A glutamate sits among the isoleucines and phenylalanines on a β-stranded face of the ATP synthase epsilon chain from Candidatus Pelagibacterales, a charge in largely nonpolar surroundings. That face and its adjoining loops are the target site, and the binder is a nanobody. All structures and binding effects described here are computed rather than measured.

The target sequence is MEENFNIEIISPEKVIFSNKTKIVKIPSYEGDMSLLKDHISIIAFLRPGIVKVSDEEGSFQEFFVQDGIAEFFNNTLILLSSSIESKKDLSKEFLENLSQVTKDKLQEENITDEERYTLNHKLDAIKEINI

The starting binder is QVQLVESGGGLVQVGGSLRLSCVVSGSVSNIKLYGWYRQAPGKRREMVADILALGSTAYAGSVKGRFTISRDNAKKTSYLQMNNVKPEDTGVYYCRLLYNGLYWGQGTQVTVSS

Folding the sequences together gives this model.
């Protein structure tokens, strides 16, 4: 791995994923971004979406995220989230329930523009993760 | 050899304050994350607070507004300031850090008495 940096994905109870990688794509509220070795230091807040981590075979490992914080510092990307799961660990039942709850919330009369933005991205992520 | 030593635990009255410290020893630099976790008897270990290298923090909802995590990089120390403590805050408090791997302390007991 010629141009690797470290990625650590951490939930409250455990390390979800720890490896070296060439590219990580994250869904940020300020816009989607790709992180590579020697990227400048950054703090970003994750919106609902899919985290993509490159593997040795040129494919991506995918993680469904609803909320969290990303920090890139000293060639290490830390993702802190209580709402992140590997695609492999997701079930259709979970995603169907989440989709329905999200659609119900979008119909509420008093939702803010920020809430609508977040909820719409959640629906998009559910469709994109394709389990 | 990396070691984490928690201190500052003990008995505190409901509504009181307590400050926990976690001191990291050994040849360690660039600690990526400090965290505080707690475990009540018969329950799972739960997150209390995390602080990242650039100062961003995350808190469990049950402690937000009452607890404050901080770090002193020069002393390789993290603090957990516990204010307005409640009986449900009783448990063993563990420091953790992320450096070249994830390390845990042995824990310090906090007991909130009514």
């Amino acid at each position: 791995m010629e141009e690797n940096f470290n990625i650590e994905i951490i939930s409250p109870e455990k390390v979800i994923f720890s490896n070296k990688t060439k590219i990580v794509k994250i869904p940020s509220y300020e816009g989607d971004m790709s992180l590579l070795k020697d990227h400048i230091s950054i703090i970003a807040f994750l919106r609902p979406g899919i985290v993509k981590v490159s593997d040795e075979e040129g494919s991506f490992q995918e993680f469904f995220v609803q909320d969290g914080i990303a920090e890139f510092f000293n060639n290490t990307l830390i993702l802190l989230s209580s709402s992140i799961e590997s695609k492999k660990d997701l079930s259709k039942e979970f995603l169907e329930n989440l989709s329905q709850v999200t659609k119900d919330k979008l119909q509420e009369e008093n939702i803010t523009d920020e809430e609508r933005y977040t909820l719409n991205h959640k629906l998009d992520a559910i469709k994109e993760i394709n389990i | 050899q990396v070691q984490l030593v928690e201190s500052g635990g003990g008995l505190v009255q409901v509504g009181g304050s307590l400050r926990l410290s976690c001191v990291v020893s050994g040849s360690v630099s660039n600690i990526k994350l400090y965290g505080w976790y707690r475990q009540a008897p018969g329950k799972r270990r739960e997150m209390v607070a995390d602080i990242l290298a650039l100062g961003s923090t995350a808190y469990a909802g049950s402690v937000k507004g009452r607890f404050t995590i901080s770090r002193d990089n020069a002393k390789k120390t993290s603090y957990l300031q516990m204010n307005n403590v409640k009986p449900e805050d009783t448990g063993v408090y563990y420091c953790r850090l992320l450096y070249n791997g994830l390390y845990w302390g042995q824990g310090t007991q906090v007991t909130v008495s009514s």

Residues are numbered sequentially along each chain, not by an antibody scheme. At the start, the binder's CDR2 lies against target I43, I69, F73, L80 and that glutamate, E71, while its framework meets the target loop at P12 and E13. Each variant is made from the best design so far, the incumbent, and compared with it.

The first substitution, L52I, alters a CDR2 leucine that rests against target I69, E71 and L80. With L52I in place, the binder is predicted to underperform the incumbent by a wide margin. The complex can no longer be modelled with confidence. Since the two side chains are isomers, the likely cause is shape: isoleucine branches next to the backbone and may not fit the space that leucine fills.

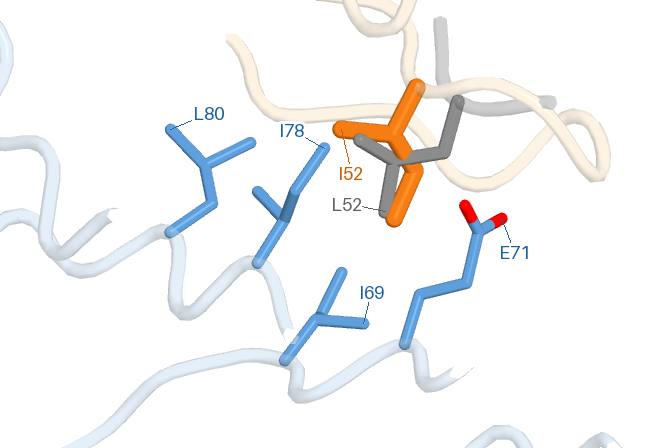
L52I beside target I69, E71, I78 and L80, with the old side chain in gray, the new one in orange and target residues in blue. Here and below, any dashes link polar atoms that lie close in one sampled model; the text follows the consensus of the predictions, so the two can differ.

K32N+L52R changes the same leucine along with a CDR1 lysine that touches target T76. Predicted binding after K32N+L52R deteriorates sharply. No reliable placement on the target emerges. A long, charged arginine may suit the leucine's mostly nonpolar niche poorly, even with E71 nearby, but its effect cannot be separated from that of K32N.

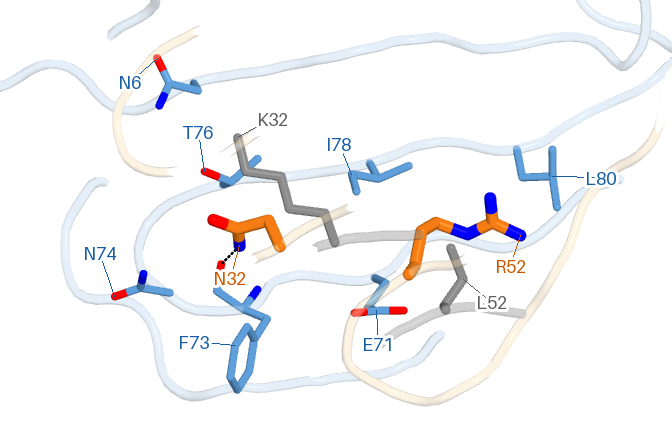
K32N+L52R with target E71, F73, N74, T76, I78 and L80.

A58V enlarges a CDR2 alanine that grazes target I69. The binder with A58V is predicted to outbind the incumbent, and takes its place. Valine brushes both I69 and L80, while binder L52 loses its contact with L80. A little more hydrocarbon beside this nonpolar patch may help, though such light contacts explain the gain only in part.

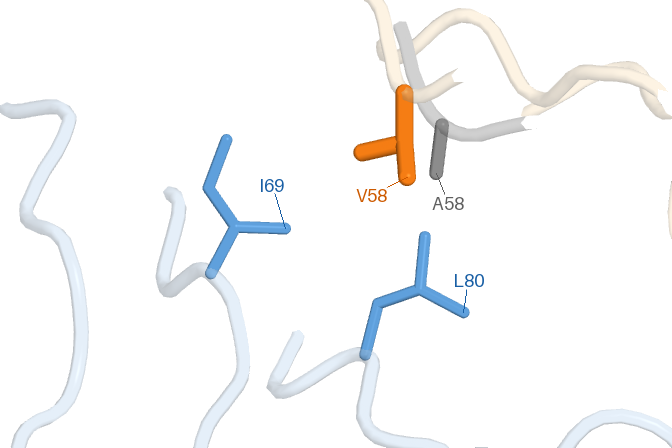
A58V with target I69 and L80.

D50A shortens a CDR2 aspartate that lies against target L80. The D50A mutant is expected to bind the target far less avidly than the incumbent. Its position on the target becomes uncertain. Contact with a leucine hardly explains a need for aspartate; the carboxylate may instead support the binder's own structure.

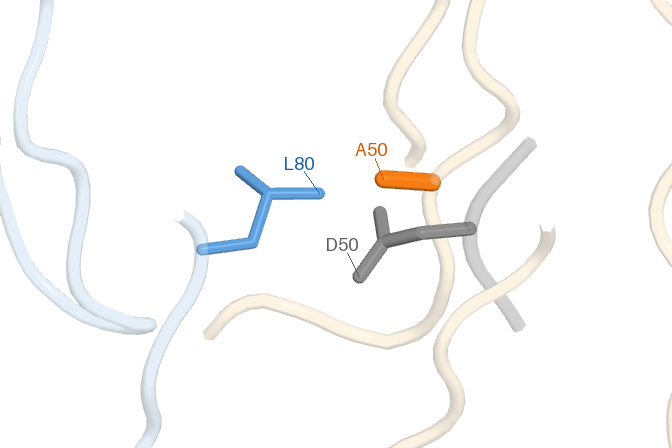
D50A with target L80.

N30T+S56D replaces a CDR1 asparagine in glancing contact with target N74 and a CDR2 serine that meets target I43. The N30T+S56D variant probably binds less strongly, according to the prediction, and is set aside. T30 has no lasting contact with the target, and D56 still meets I43. A charge beside isoleucine plausibly costs hydration without gaining a partner, although either substitution could be responsible.

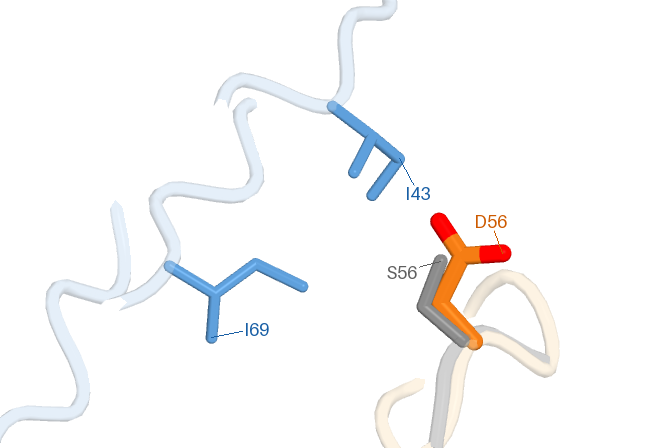
S56D with target I43 and I69.

V58T revisits the CDR2 valine that lightly touches target I69 and L80. Given V58T, binding is expected to be diminished. Threonine does settle against I69, so lack of contact seems not to be the trouble. It has nearly the shape of valine, with a hydroxyl for one methyl, and valine's advantage over both threonine and alanine suggests a preference for nonpolar bulk.

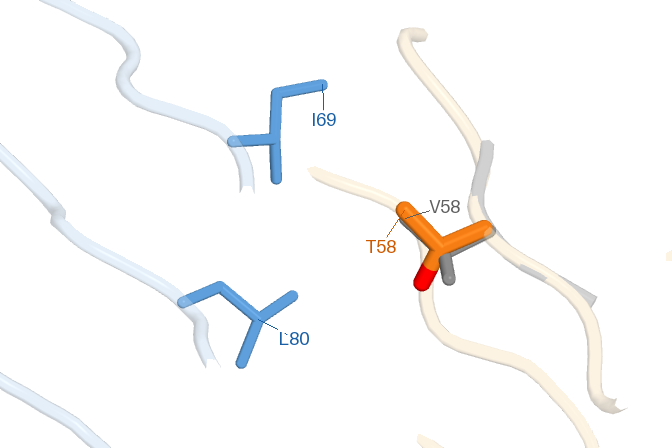
V58T with target I69 and L80.

K32R exchanges the CDR1 lysine, which in the incumbent forms a salt bridge with target E8 and lies along T76 and I78. With K32R in place, the binder is computed to underperform the incumbent. Arginine keeps the T76 and I78 contacts and adds a hydrogen bond to T76, but pairs with E71 instead of E8; binder L98 also gains contact with I78. Although the contacts look richer, the new pairing may disturb a glutamate that CDR2 already engages.

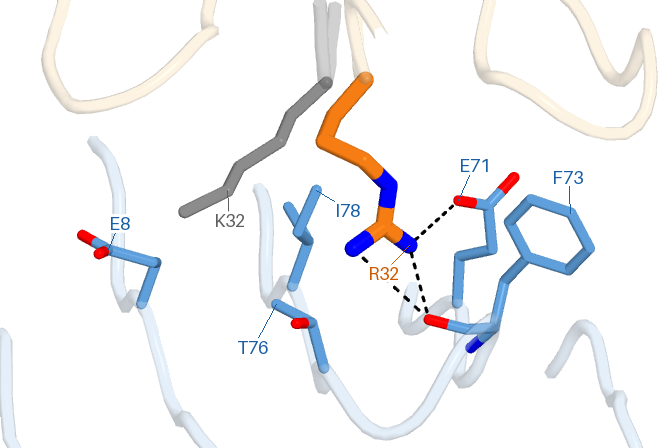
K32R with target E8, E71, F73, T76 and I78.

L54T alters a CDR2 leucine that nestles against target I43, E71 and F73 and hydrogen-bonds to E71 through its backbone. Modelled binding after L54T deteriorates greatly. The variant has no dependable bound arrangement. Threonine, shorter and more polar, probably cannot cover the same nonpolar surface, and the backbone hydrogen bond may rely on that support.

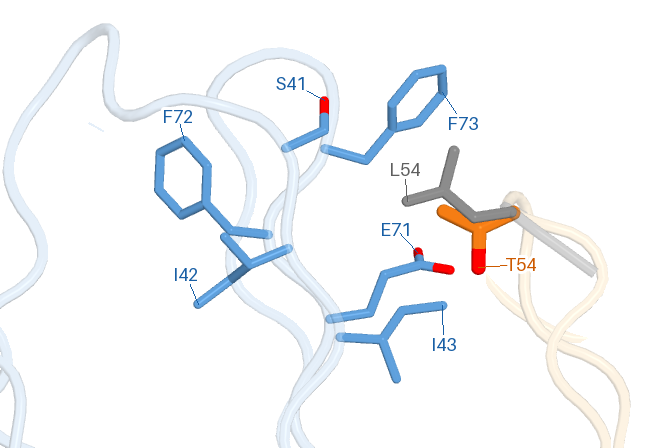
L54T, laid onto the earlier design's pose, with target S41, I42, I43, E71, F72 and F73.

L98F changes a CDR3 leucine in contact with target I10. The binder with L98F is predicted to outbind the incumbent, so L98F is carried forward with A58V. The ring spreads over target E8, I10, V15 and I78. Binder L33 and L102 also come against I10, while K32 loses its salt bridge to E8. Broader coverage of the nonpolar strands appears to outweigh the lost ion pair.

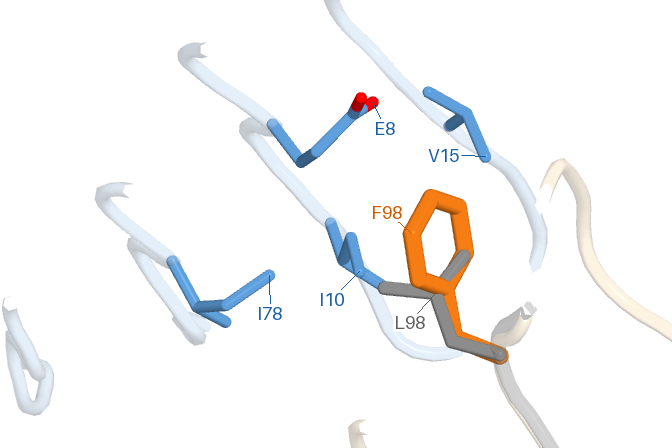
L98F with target E8, I10, V15 and I78.

R96T replaces a CDR3 arginine that hydrogen-bonds to the backbone of target S11 and P12. By prediction, the R96T mutant should bind the target much less avidly than the incumbent. No trustworthy complex results. Arginine offers hydrogen-bond donors at the end of a long chain, and threonine presumably cannot reach far enough to hold the target loop.

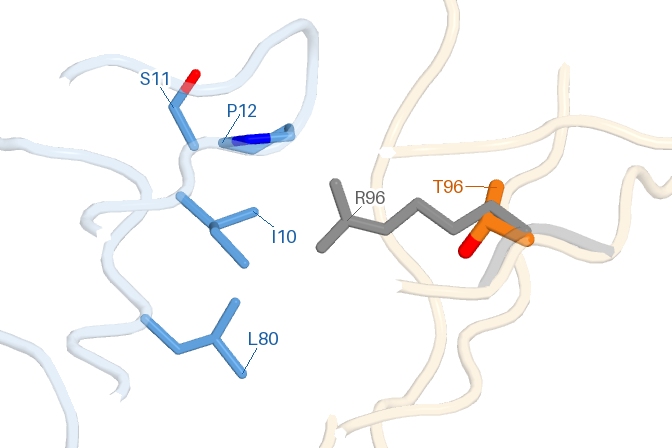
R96T, laid onto the earlier design's pose, with target I10, S11, P12 and L80.

S56W returns to the CDR2 serine beside target I43. The S56W variant probably binds more strongly, as modelled, and becomes the incumbent. Tryptophan spans target I43, F45 and I69, while binder L52 gives up its contact with I69. The indole likely buries a hydrophobic patch that serine leaves exposed, a reading consistent with the poorer result of the variant carrying aspartate here.

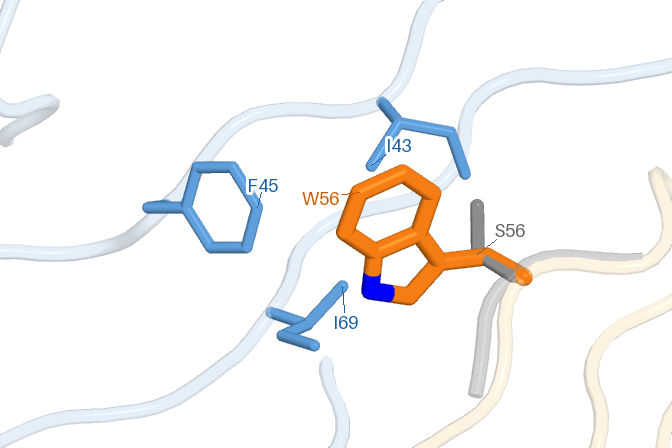
S56W with target I43, F45 and I69.

L33I+G101K alters a CDR1 leucine that leans on target I10 and L80 and a CDR3 glycine with no persistent target contact. Given L33I+G101K, binding is expected to improve, and both substitutions are kept. I33 only skims I10, I78 and L80, and K101 finds no regular partner on the target. In the binder's framework, however, R45 gains a salt bridge with target E13, and W104 comes against the same residue. The benefit may therefore be indirect, through a small shift in seating, and neither substitution can be credited alone.

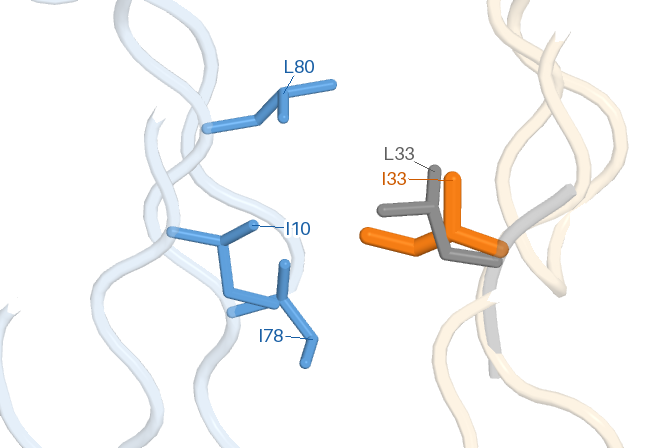
L33I with target I10, I78 and L80.

D50H puts a ring in place of the CDR2 aspartate next to target L80. With D50H in place, the binder is predicted to fall far short of the incumbent. Its docking is too uncertain to yield contacts. As both the smaller alanine and the larger histidine fare badly, aspartate's charge or particular shape probably matters, for reasons the L80 contact does not reveal.

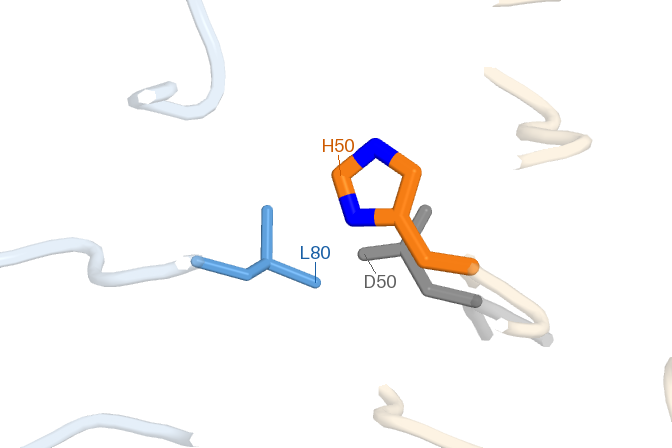
D50H with target L80.

L102P changes a CDR3 leucine that lies across target K14 and V15. Computed binding after L102P deteriorates severely. The binder cannot be placed reliably. Proline removes the leucine's reach, restricts the backbone and lacks an amide hydrogen, so it may both lose the contact and distort CDR3.

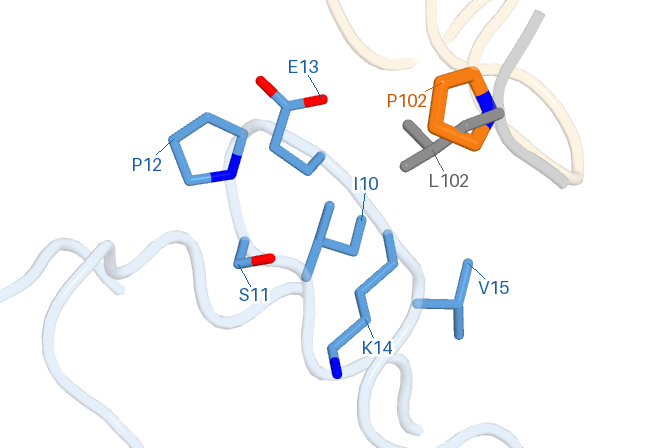
L102P with target I10, S11, P12, E13, K14 and V15.

A53S adds a hydroxyl to a CDR2 alanine that touches target F73 and makes a backbone hydrogen bond to E71. The binder with A53S roughly matches the incumbent in predicted binding, and alanine stays. Serine preserves both interactions, probably because the hydrogen bond belongs to the main chain and either small side chain fits beside F73.

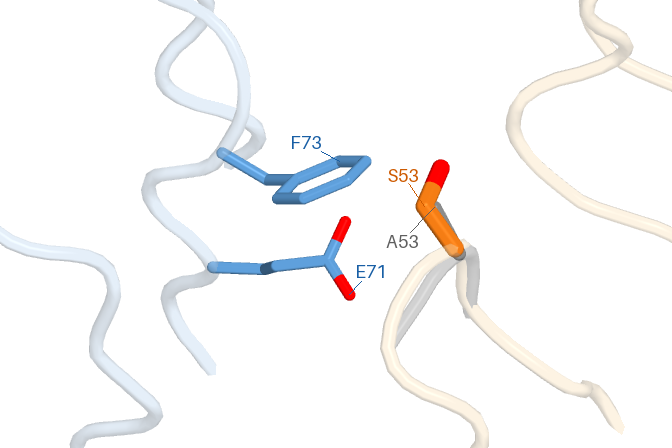
A53S with target E71 and F73.

The best design overall carries L33I+S56W+A58V+L98F+G101K. It is predicted to bind far better than the starting binder, and its interface is modelled with confidence.

Its sequence is QVQLVESGGGLVQVGGSLRLSCVVSGSVSNIKIYGWYRQAPGKRREMVADILALGWTVYAGSVKGRFTISRDNAKKTSYLQMNNVKPEDTGVYYCRLFYNKLYWGQGTQVTVSS

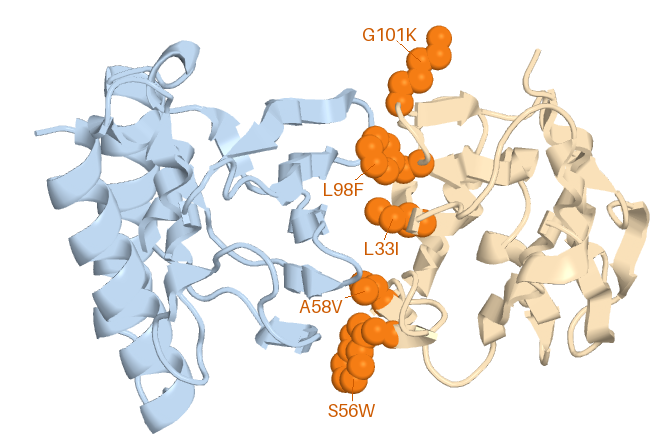
The whole final complex, with the target in pale blue, the binder in pale orange and the side chains that differ from the start as orange spheres.

The predictions favor a binder that covers this target's nonpolar strands broadly while holding its polar groups precisely. On the binder, that means aromatic rings at 56, over target I43, F45 and I69, and at 98, over target I10, V15 and I78. It also means leucines at 52, 54 and 102, a nonpolar valine at 58 and a small residue at 53. Target E71 is best met by the backbone of binder residues 53 and 54. The target loop from S11 to E13 is held by binder R96, with framework Y37, R45 and W104 alongside. Binder D50 is worth keeping, and I33 and K101 are supported only as a pair.

The predictions disfavor the β-branched replacements tried at binder positions 52 and 54, threonine at 58 or 96, alanine or histidine at 50, proline at 102 and, less certainly, a negative charge at 56. They also prefer lysine to arginine at 32 despite the arginine's added hydrogen bond. On this surface, the gains that can be traced to a single substitution all come from extending nonpolar side chains toward the target's hydrophobic residues.